Mutating a nanobody against FlhD

The target was the flagellar transcriptional regulator FlhD from Burkholderiales.

Target sequence: MNTEQILIEIREANLSYLMLAQSLIRADRDQALFRLGISEETADLIGLLSPAQMMKIASGNTLLCRMRVDERWCGAC

Starting nanobody, numbered sequentially along the chain: QVQLVESGGGLVQAGGSLRLSCAASGSTSIIDIVGWYRQAPGKERELVAAITLEDDGTYYADSVKGRFTISRDNAKNTVYLQMNSLKPEDTAVYYCAAKDLAILYDYWGQGTQVTVSS

Here is the predicted structure of the unmutated complex.
């Protein structure tokens, strides 16, 4: 897989995550905090994003999430 | 680079009102979200209100809903926080932050003190 393909896959994964996260947050904030393991501030900001803003964040060169298992109790993801 | 200057803080009696301003200068076209944060002595900084500059979507913390209103004036590159029905618990240093979502970076102002006496 070349660099261009890697960035496309990362963007798609990030966007899928953000769309799911926003849907959960808008439907039930407390459940979203539990399932996503994110801070209240991050949840409230994700809930505010437009589709264009989600694409901006998704288009970085790294995954937005870290694996929870790396820290057992991953607070960032 | 983006520079932010807050103004409008001061001393006010409980039940009173204040309007904070956050004036942005520099590369303001990169700003996606402006948030108002506050930090009381001995407490962590908390997000109070935010506005997305694309579609004027707003967020309010539960503690301020119905009392605070965030708004903007695009022509002046300024975001406002109208604070009504102020309580002593609202006493804090208020900061505005401008968020550039393309690089996940926040620009911060210096803060303005709001003191609400009982």
């Amino acid at each position: 897989m070349n660099t261009e393909q890697i960035l496309i896959e990362i963007r798609e994964a990030n966007l899928s995550y953000l769309m799911l996260a926003q849907s959960l947050i808008r439907a039930d904030r407390d459940q979203a905090l539990f399932r996503l393991g994110i801070s209240e501030e991050t949840a409230d900001l994700i809930g505010l994003l437009s589709p264009a803003q989600m694409m901006k964040i998704a288009s970085g060169n790294t995954l937005l999430c870290r694996m929870r298992v790396d820290e057992r109790w991953c607070g960032a993801c | 680079q983006v520079q932010l200057v807050e103004s409008g803080g001061g001393l006010v009696q409980a039940g009173g009102s204040l309007r904070l301003s956050c004036a942005a200068s520099g590369s303001t076209s990169i700003i996606d979200i402006v948030g108002w944060y506050r930090q009381a002595p001995g407490k962590e900084r908390e997000l109070v209100a935010a506005i997305t500059l694309e579609d004027d979507g707003t967020y309010y913390a539960d503690s301020v809903k119905g009392r605070f209103t965030i708004s903007r004036d695009n022509a002046k590159n300024t975001v406002y926080l109208q604070m009504n029905s102020l309580k002593p618990e609202d006493t804090a240093v208020y900061y505005c932050a401008a968020k550039d979502l393309a690089i996940l970076y926040d620009y911060w102002g210096q803060g303005t003190q709001v003191t609400v006496s009982s």

Every structure and every effect on binding described here was predicted by computation, not measured.

The first candidate changed the nanobody's aspartate 55 to asparagine and lysine 99 to histidine. Asp55, in CDR2, had grazed target Ser50, while Lys99, in CDR3, had rested against target Leu45. The candidate was a poorer predicted binder, so the starting design remained the incumbent. Asn55 made no lasting contact, and His99 still lay against Leu45. Binder Arg45 gained a salt bridge to target Glu41, but binder Tyr37 lost its hydrogen bond to that glutamate, and binder Leu47 its packing against it. The backbone hydrogen bond from binder Asp32 to target Gln53 also disappeared. These losses may have outweighed the gain.

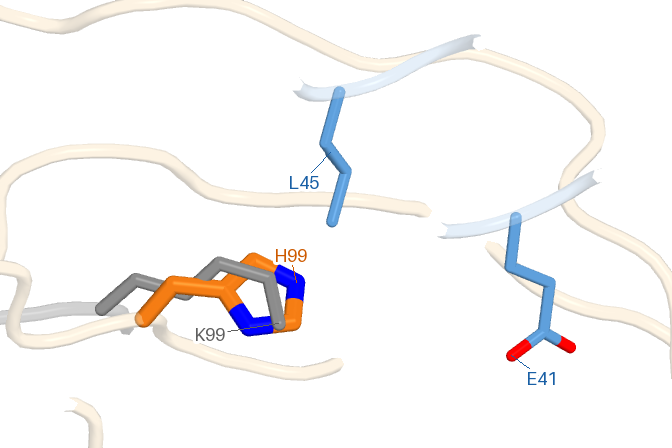
Lysine 99 to histidine near target Glu41 and Leu45, with the old side chain gray, the new one orange and target residues blue. Here and below, any dashes link polar atoms that lie close in one sampled model; only those that persist from model to model count as bonds in the text.

The second candidate combined threonine 52 to asparagine with lysine 99 to histidine. In CDR2, Thr52 had leaned on target Leu48 and hydrogen-bonded to target Gln53; Lys99 had met target Leu45. Predicted binding was improved, and both mutations were carried forward. Asn52 kept the threonine's contacts and added a hydrogen bond to the Leu48 backbone, while His99 only brushed Leu45. The same contacts of binder Asp32, Tyr37 and Leu47 were lost as before. An amide reaching farther than threonine's hydroxyl offered a plausible explanation, although that mutation was not tested alone.

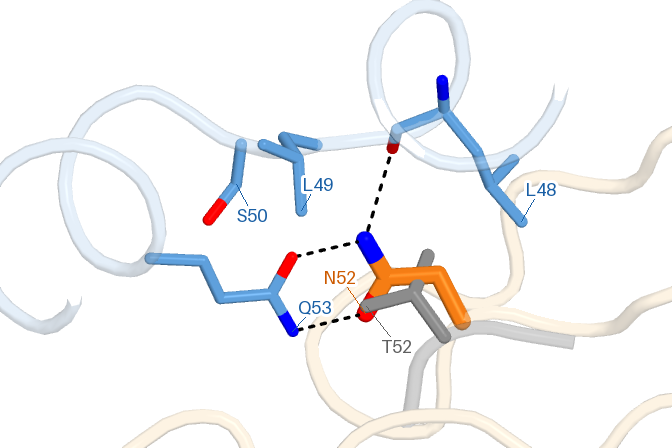
Threonine 52 to asparagine beside target Leu48, Leu49, Ser50 and Gln53.

In CDR1, the next candidate changed aspartate 32 to isoleucine and isoleucine 33 to tyrosine. Asp32 had formed a salt bridge with target Lys56, and Ile33 had sat against target Leu48. This candidate was predicted to bind far more weakly than the incumbent. It could not be placed reliably on FlhD, so its contacts were unknown. The missing charge, crowding by the larger tyrosine, or both could have been responsible.

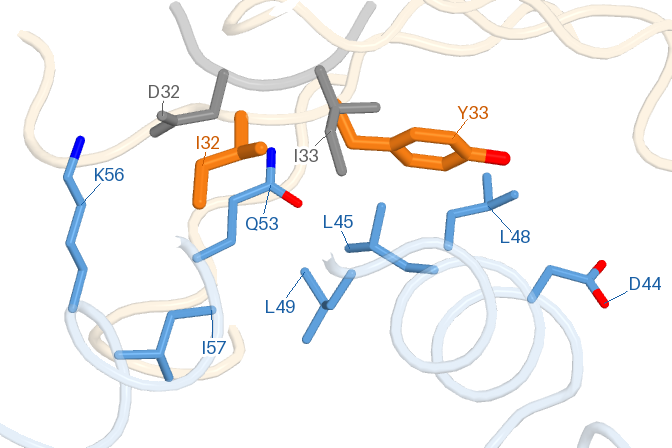
Aspartate 32 to isoleucine and isoleucine 33 to tyrosine, with target residues including Leu48, Gln53 and Lys56.

Asparagine 52 to valine was then paired with alanine 102 to tryptophan. Asn52 had hydrogen-bonded to the target's Leu48 backbone and Gln53, and Ala102, in CDR3, had lain against target Lys56. Predicted binding was greatly reduced, and no dependable bound arrangement emerged. Valine's side chain could not replace the amide's hydrogen bonds, and tryptophan may have been too bulky for the alanine's place.

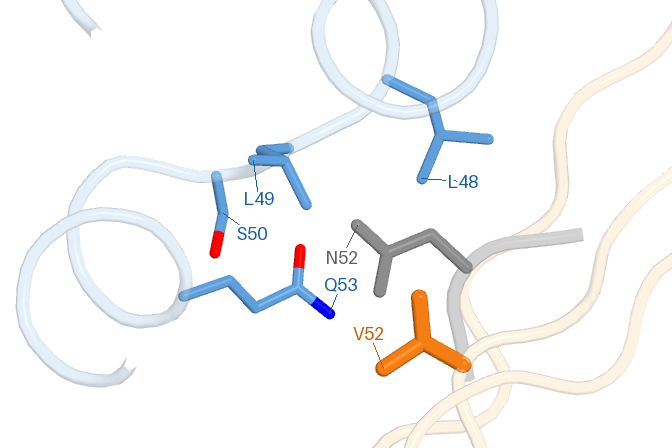
Asparagine 52 to valine near target Leu48, Leu49, Ser50 and Gln53.

Within CDR2, another candidate changed aspartate 55 to asparagine and tyrosine 59 to phenylalanine. Asp55 had lightly touched target Ser50, and Tyr59 had both packed against target Asp44 and hydrogen-bonded to it. The result was a better predicted binder and became the incumbent. Asn55 remained marginal, and Phe59 kept the packing without the hydrogen bond, which was evidently dispensable. Such a bond can be worth little when water competes for both partners, but the contacts did not explain the gain.

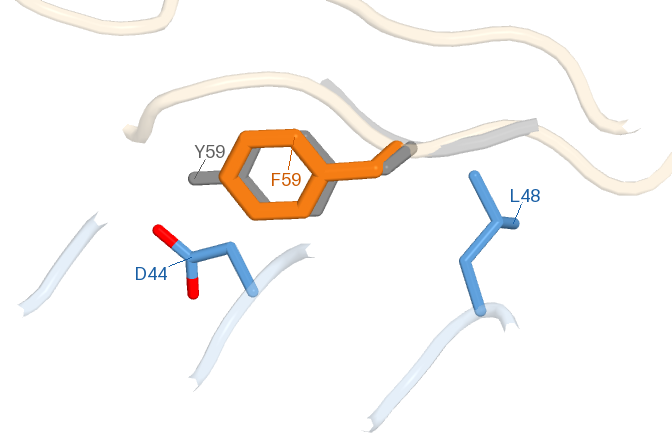
Tyrosine 59 to phenylalanine beside target Asp44 and Leu48.

The same loop next received glycine 57 to methionine and phenylalanine 59 to asparagine. Gly57 had skimmed target Leu48, and Phe59 had covered target Asp44. The candidate was expected to be a weaker binder. Met57 made only glancing contact with target Arg26 and Leu48, while Asn59 hydrogen-bonded to the Asp44 backbone and met Leu48. Packing was lost between binder Leu47 and target Leu45, and between binder Asn52 and target Leu48, suggesting that the new bond came with a looser fit nearby.

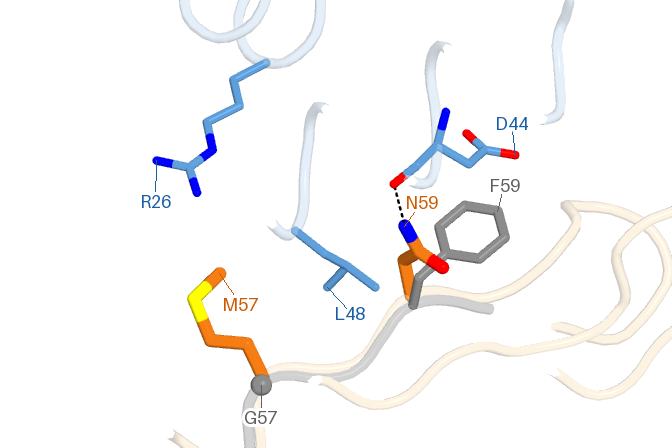
Glycine 57 to methionine and phenylalanine 59 to asparagine near target Arg26, Asp44 and Leu48.

The seventh candidate joined asparagine 52 to valine with leucine 104 to methionine. Asn52 had linked target Leu48 and Gln53, and Leu104, in CDR3, had pressed against target Ile57. It was a much poorer predicted binder, with no trustworthy placement on the target. Valine had now accompanied this result with different partners, which cast suspicion on the loss of the Asn52 amide.

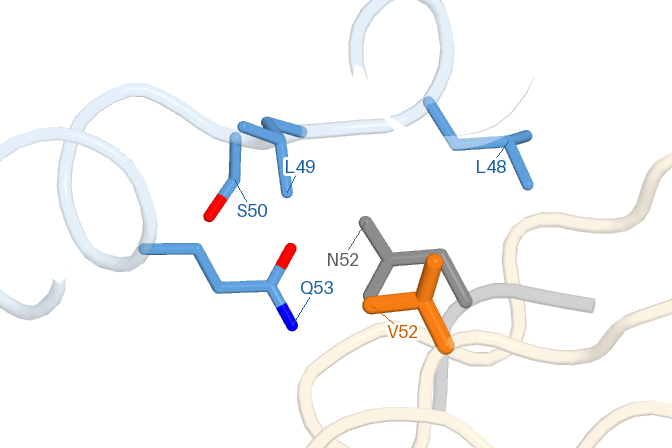
Asparagine 52 to valine, shown with target Leu48, Leu49, Ser50 and Gln53.

Glutamate 54 to asparagine and glycine 57 to proline followed, both in CDR2. Glu54 had hydrogen-bonded to target Ser50, and Gly57 had just reached target Leu48. Predicted binding was sharply reduced. Asn54 merely brushed target Ser50 and Gln53, and Pro57 stayed peripheral, although binder Phe59 gained packing against Leu48. The shorter side chain at position 54 probably could not sustain the hydrogen bond, and proline may also have strained the loop.

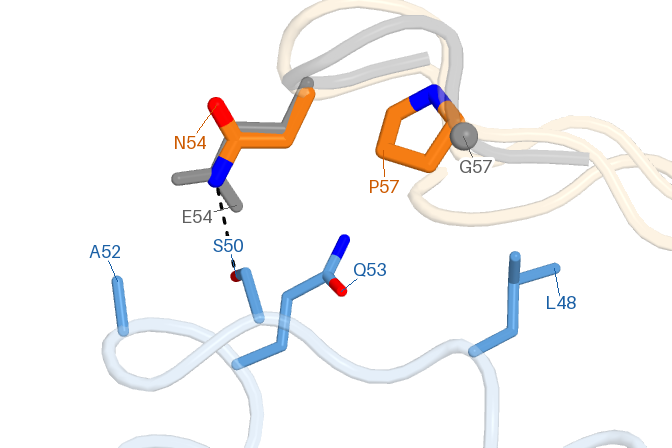
Glutamate 54 to asparagine and glycine 57 to proline near target Leu48, Ser50, Ala52 and Gln53.

The ninth candidate changed isoleucine 33 to leucine in CDR1 and aspartate 106 to glutamate in CDR3. Ile33 had rested on target Leu48, whereas Asp106 had no persistent partner. It was predicted to bind more tightly and became the incumbent. Leu33 lightly touched target Leu45, Leu48, Leu49 and Gln53, and Glu106 approached target Glu41, an ordinarily unfavorable pairing of like charges. In the binder's framework, however, Tyr37 regained its hydrogen bond to Glu41 and Leu47 its packing there. The benefit may therefore have been indirect, arising from a small resettling of the interface.

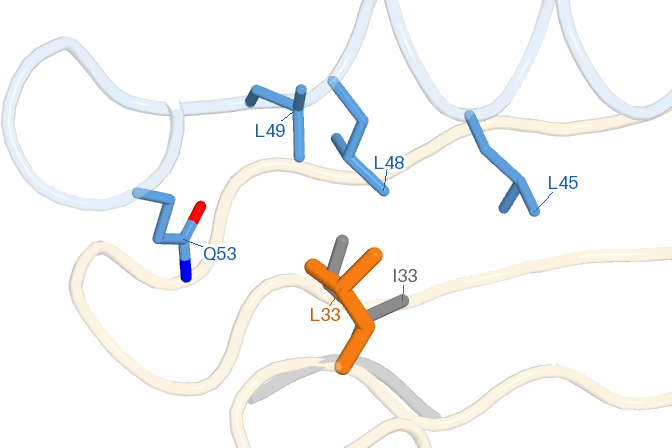
Isoleucine 33 to leucine among target Leu45, Leu48, Leu49 and Gln53.

Aspartate 32 to serine was next combined with leucine 104 to phenylalanine. The aspartate had paired with target Lys56, and the leucine had contacted target Ile57. This candidate was expected to be a far weaker binder. Ser32 only grazed target Gln53, while Phe104 packed against target Ile57 and Leu64, and binder Leu33 settled onto target Leu48. The added hydrophobic contact apparently did not make up for the lost salt bridge, though the larger ring could have carried its own cost.

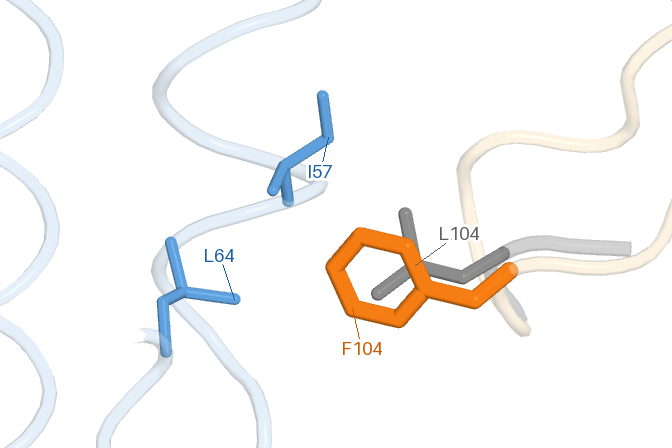
Leucine 104 to phenylalanine beside target Ile57 and Leu64.

Adjacent CDR2 residues were then mutated, isoleucine 51 to proline and asparagine 52 to leucine. Ile51 had scarcely reached target Leu48, while Asn52 had hydrogen-bonded to that residue's backbone and to target Gln53. Predicted binding was severely reduced, and the complex was too uncertain to interpret. Leucine offered roughly asparagine's size without its polar groups, and proline may have distorted the strand leading into the loop.

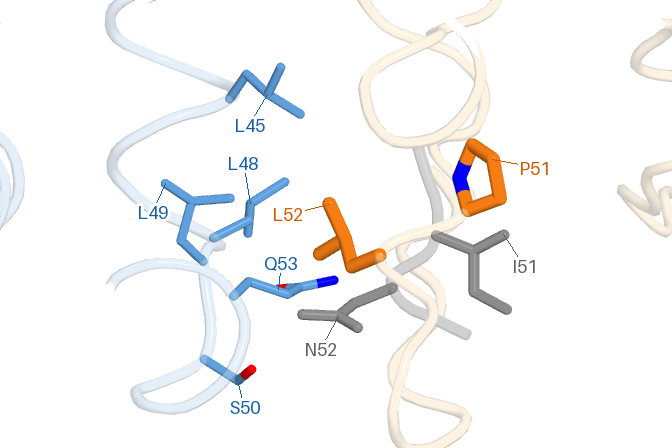
Isoleucine 51 to proline and asparagine 52 to leucine near target Leu45, Leu48, Leu49, Ser50 and Gln53.

The twelfth candidate carried aspartate 32 to glycine and glutamate 106 to lysine. Asp32 had bridged to target Lys56, and Glu106 had sat near the like charge of target Glu41. Predicted binding was essentially unchanged, and the incumbent was retained. Gly32 made a backbone hydrogen bond to target Gln53, and Lys106 formed a salt bridge with Glu41. Binder Leu33 and Leu101 also gained packing against target Leu48 and Leu49, respectively. These gains plausibly offset the loss of the bridge to Lys56.

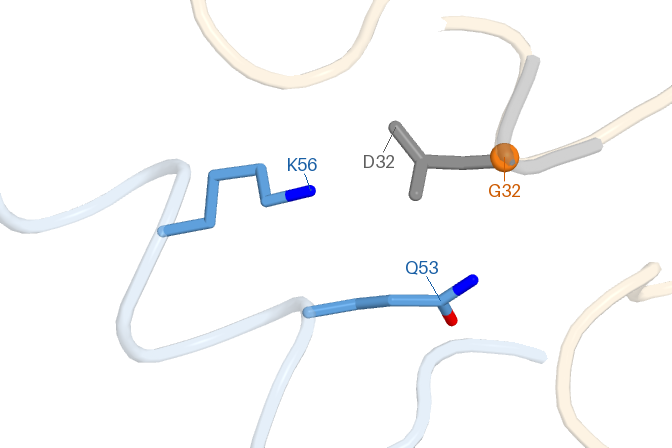
Aspartate 32 to glycine near target Gln53 and Lys56.

Alanine 50 to valine and threonine 58 to valine came next, in CDR2. Ala50 had made faint contact with target Leu45 and Leu48, and Thr58 with Leu48 alone. The candidate was predicted to bind about as tightly as the incumbent, and neither mutation was kept. Val50 fitted against both leucines, while Val58 stayed at the margin. Binder Leu47 lost its packing against target Glu41 and Leu45, so contact seemed to have been redistributed with little net benefit.

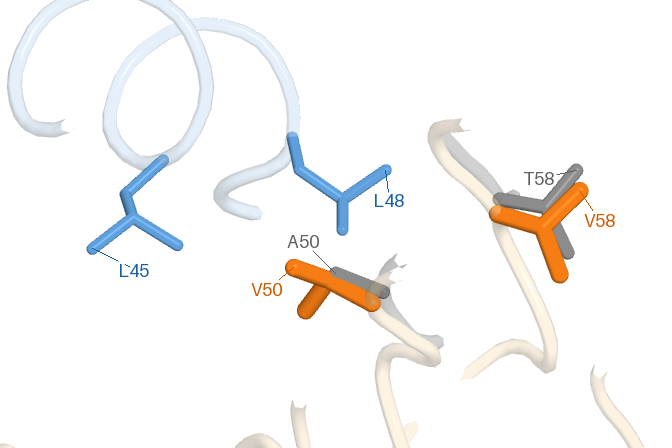
Alanine 50 to valine and threonine 58 to valine beside target Leu45 and Leu48.

In CDR3, a further candidate changed leucine 101 to proline and leucine 104 to glutamate. Both leucines had lain against target Ile57, and Leu101 also against target Gln53. It was a far poorer predicted binder. Pro101 retained only the Ile57 packing, and Glu104 just skimmed target Ile57 and Leu64, although binder Asp32 gained packing against Gln53 and binder Leu33 against target Leu48. A carboxylate was probably ill suited to this nonpolar patch, and proline may have restricted the loop.

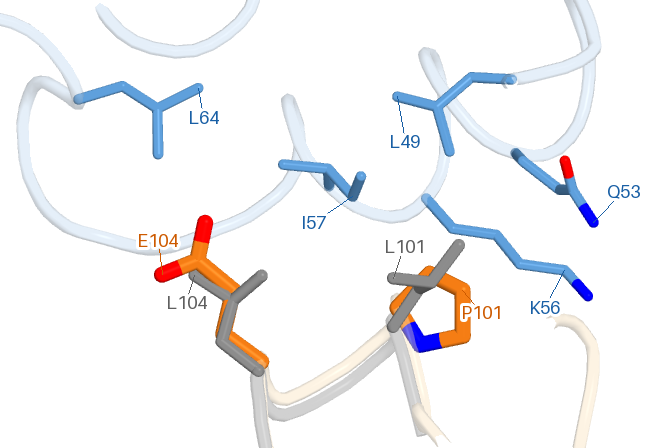
Leucine 101 to proline and leucine 104 to glutamate near target Leu49, Gln53, Lys56, Ile57 and Leu64.

The fifteenth candidate paired asparagine 55 to glutamine with phenylalanine 59 to isoleucine. Asn55 had brushed target Ser50, and Phe59 had rested on target Asp44. Predicted binding was reduced. Gln55 made fuller contact with Ser50, while Ile59 packed against target Leu48 instead of Asp44, and binder Leu33 also closed onto Leu48. A branched side chain may have been a poor substitute for the flat ring, but the contacts gave no clear explanation.

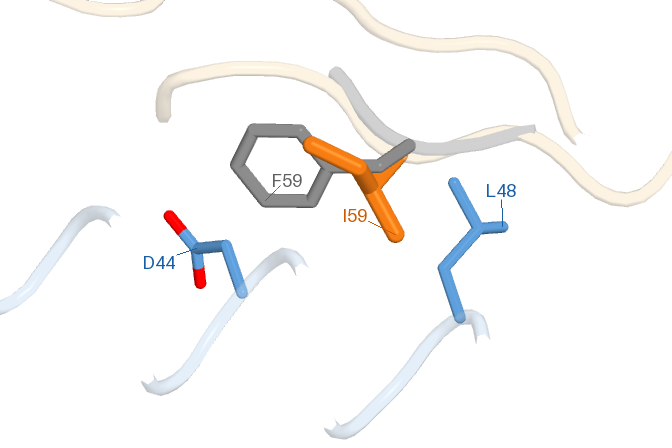
Phenylalanine 59 to isoleucine beside target Asp44 and Leu48.

Aspartate 32 to lysine was then tried with asparagine 52 to glutamine. Asp32 had paired with target Lys56, and Asn52 had engaged target Leu48 and Gln53. The candidate was predicted to bind much more weakly, and its position on FlhD was unresolved. Lysine could have been repelled by Lys56, and glutamine's extra methylene could have carried the amide past its hydrogen-bonding partners.

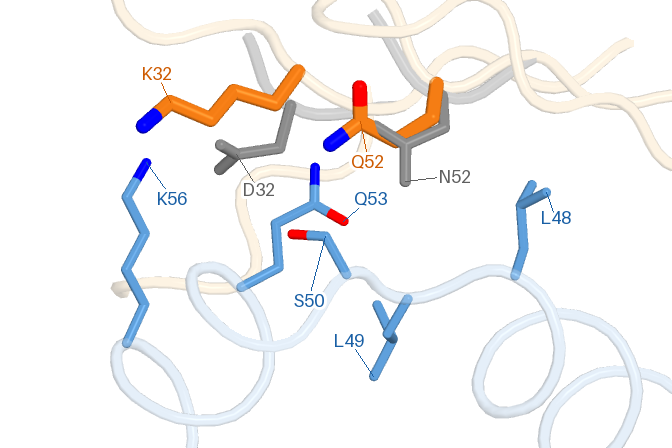
Aspartate 32 to lysine and asparagine 52 to glutamine, overlaid on the incumbent's pose, with target Leu48, Leu49, Ser50, Gln53 and Lys56.

Another candidate changed asparagine 55 to tryptophan and leucine 104 to serine. Asn55 had lain at the edge of target Ser50, and Leu104 against target Ile57. It was expected to be a weaker binder. Trp55 packed against target Leu48 and hydrogen-bonded to its backbone, but Ser104 kept no stable contact. Losing the hydrophobic contact in CDR3 may have cost more than the tryptophan supplied.

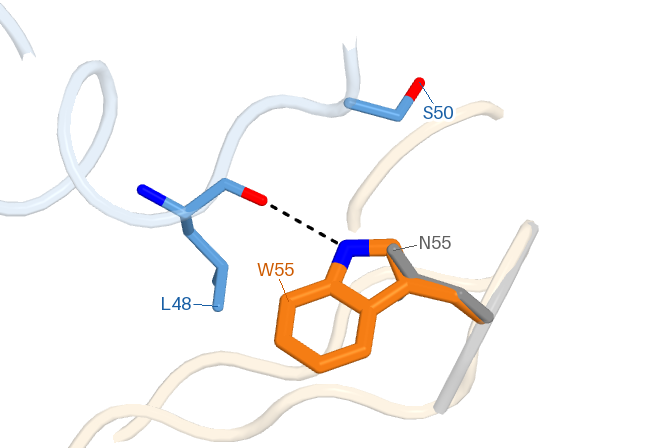
Asparagine 55 to tryptophan near target Leu48 and Ser50.

Glycine 57 to proline and phenylalanine 59 to isoleucine were next tested together. Gly57 had grazed target Leu48, and Phe59 had met target Asp44. The combination was a poorer predicted binder. Pro57 still only grazed Leu48, Ile59 packed against both Asp44 and Leu48, and binder Leu33 gained packing against Leu48. These contacts did not account for the decline, which might have reflected a preference for glycine's backbone freedom or phenylalanine's shape.

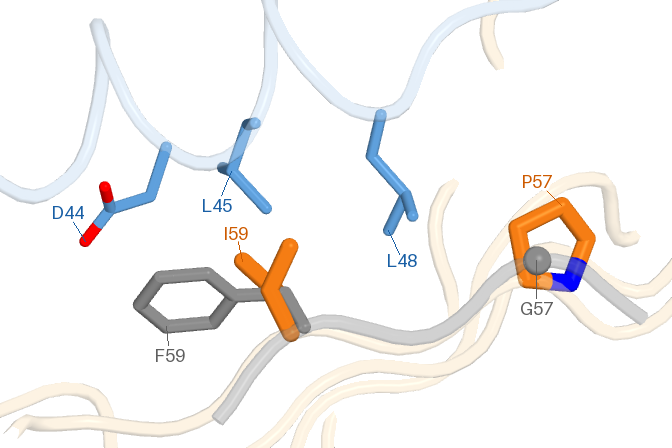
Glycine 57 to proline and phenylalanine 59 to isoleucine near target Asp44, Leu45 and Leu48.

The nineteenth candidate combined asparagine 55 to histidine with leucine 104 to methionine. Asn55 had lightly touched target Ser50, and Leu104 had leaned on target Ile57. It was predicted to bind more weakly. His55 hydrogen-bonded to the backbone of target Leu48, Met104 stayed against Ile57, and binder Glu54 gained a hydrogen bond to target Gln53, leaving the loss unexplained. Because Met104 allowed a defined complex here, Val52 became the likelier cause of the seventh candidate's larger decline.

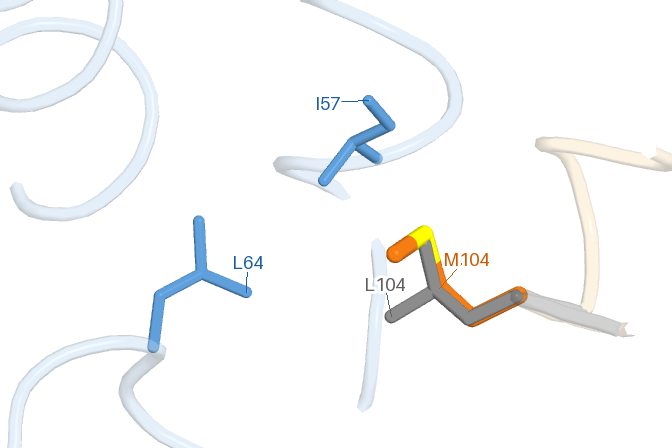
Leucine 104 to methionine beside target Ile57 and Leu64.

The best design overall was the ninth candidate, a far better predicted binder than the starting nanobody, with a confidently modelled interface. It carried isoleucine 33 to leucine, threonine 52 to asparagine, aspartate 55 to asparagine, tyrosine 59 to phenylalanine, lysine 99 to histidine and aspartate 106 to glutamate.

Final sequence: QVQLVESGGGLVQAGGSLRLSCAASGSTSIIDLVGWYRQAPGKERELVAAINLENDGTFYADSVKGRFTISRDNAKNTVYLQMNSLKPEDTAVYYCAAHDLAILYEYWGQGTQVTVSS

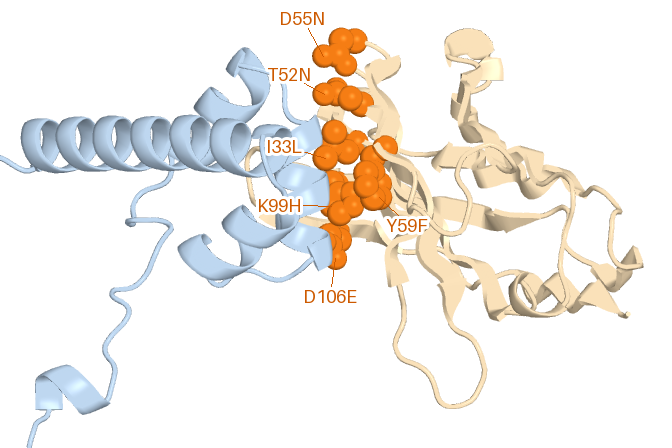
The whole final complex, with FlhD pale blue, the nanobody pale orange and the side chains that differ from the start as orange spheres.

Because mutations came in pairs, preferences at single positions remained inferences. The predictions most clearly favored asparagine at binder position 52, where a short amide reached the target's Leu48 backbone and Gln53. They also favored Glu54 as a hydrogen-bond partner for target Ser50, a flexible Gly57, the ring of Phe59 against target Asp44, and leucines at 101 and 104 against target Ile57. Framework Tyr37 and Leu47 completed the interface around target Glu41 and Leu45. Binder Asp32 was preferred opposite target Lys56, and its loss was tolerated only when glycine there accompanied a new salt bridge from binder Lys106.

The predictions disfavored candidates with valine, leucine or glutamine at binder position 52, proline at 51, 57 or 101, a larger side chain at 55, or a polar one at 104. Additional contacts alone were a poor guide to predicted binding. What the predictions favored was polar side chains of suitable reach beside well-fitted hydrophobic ones.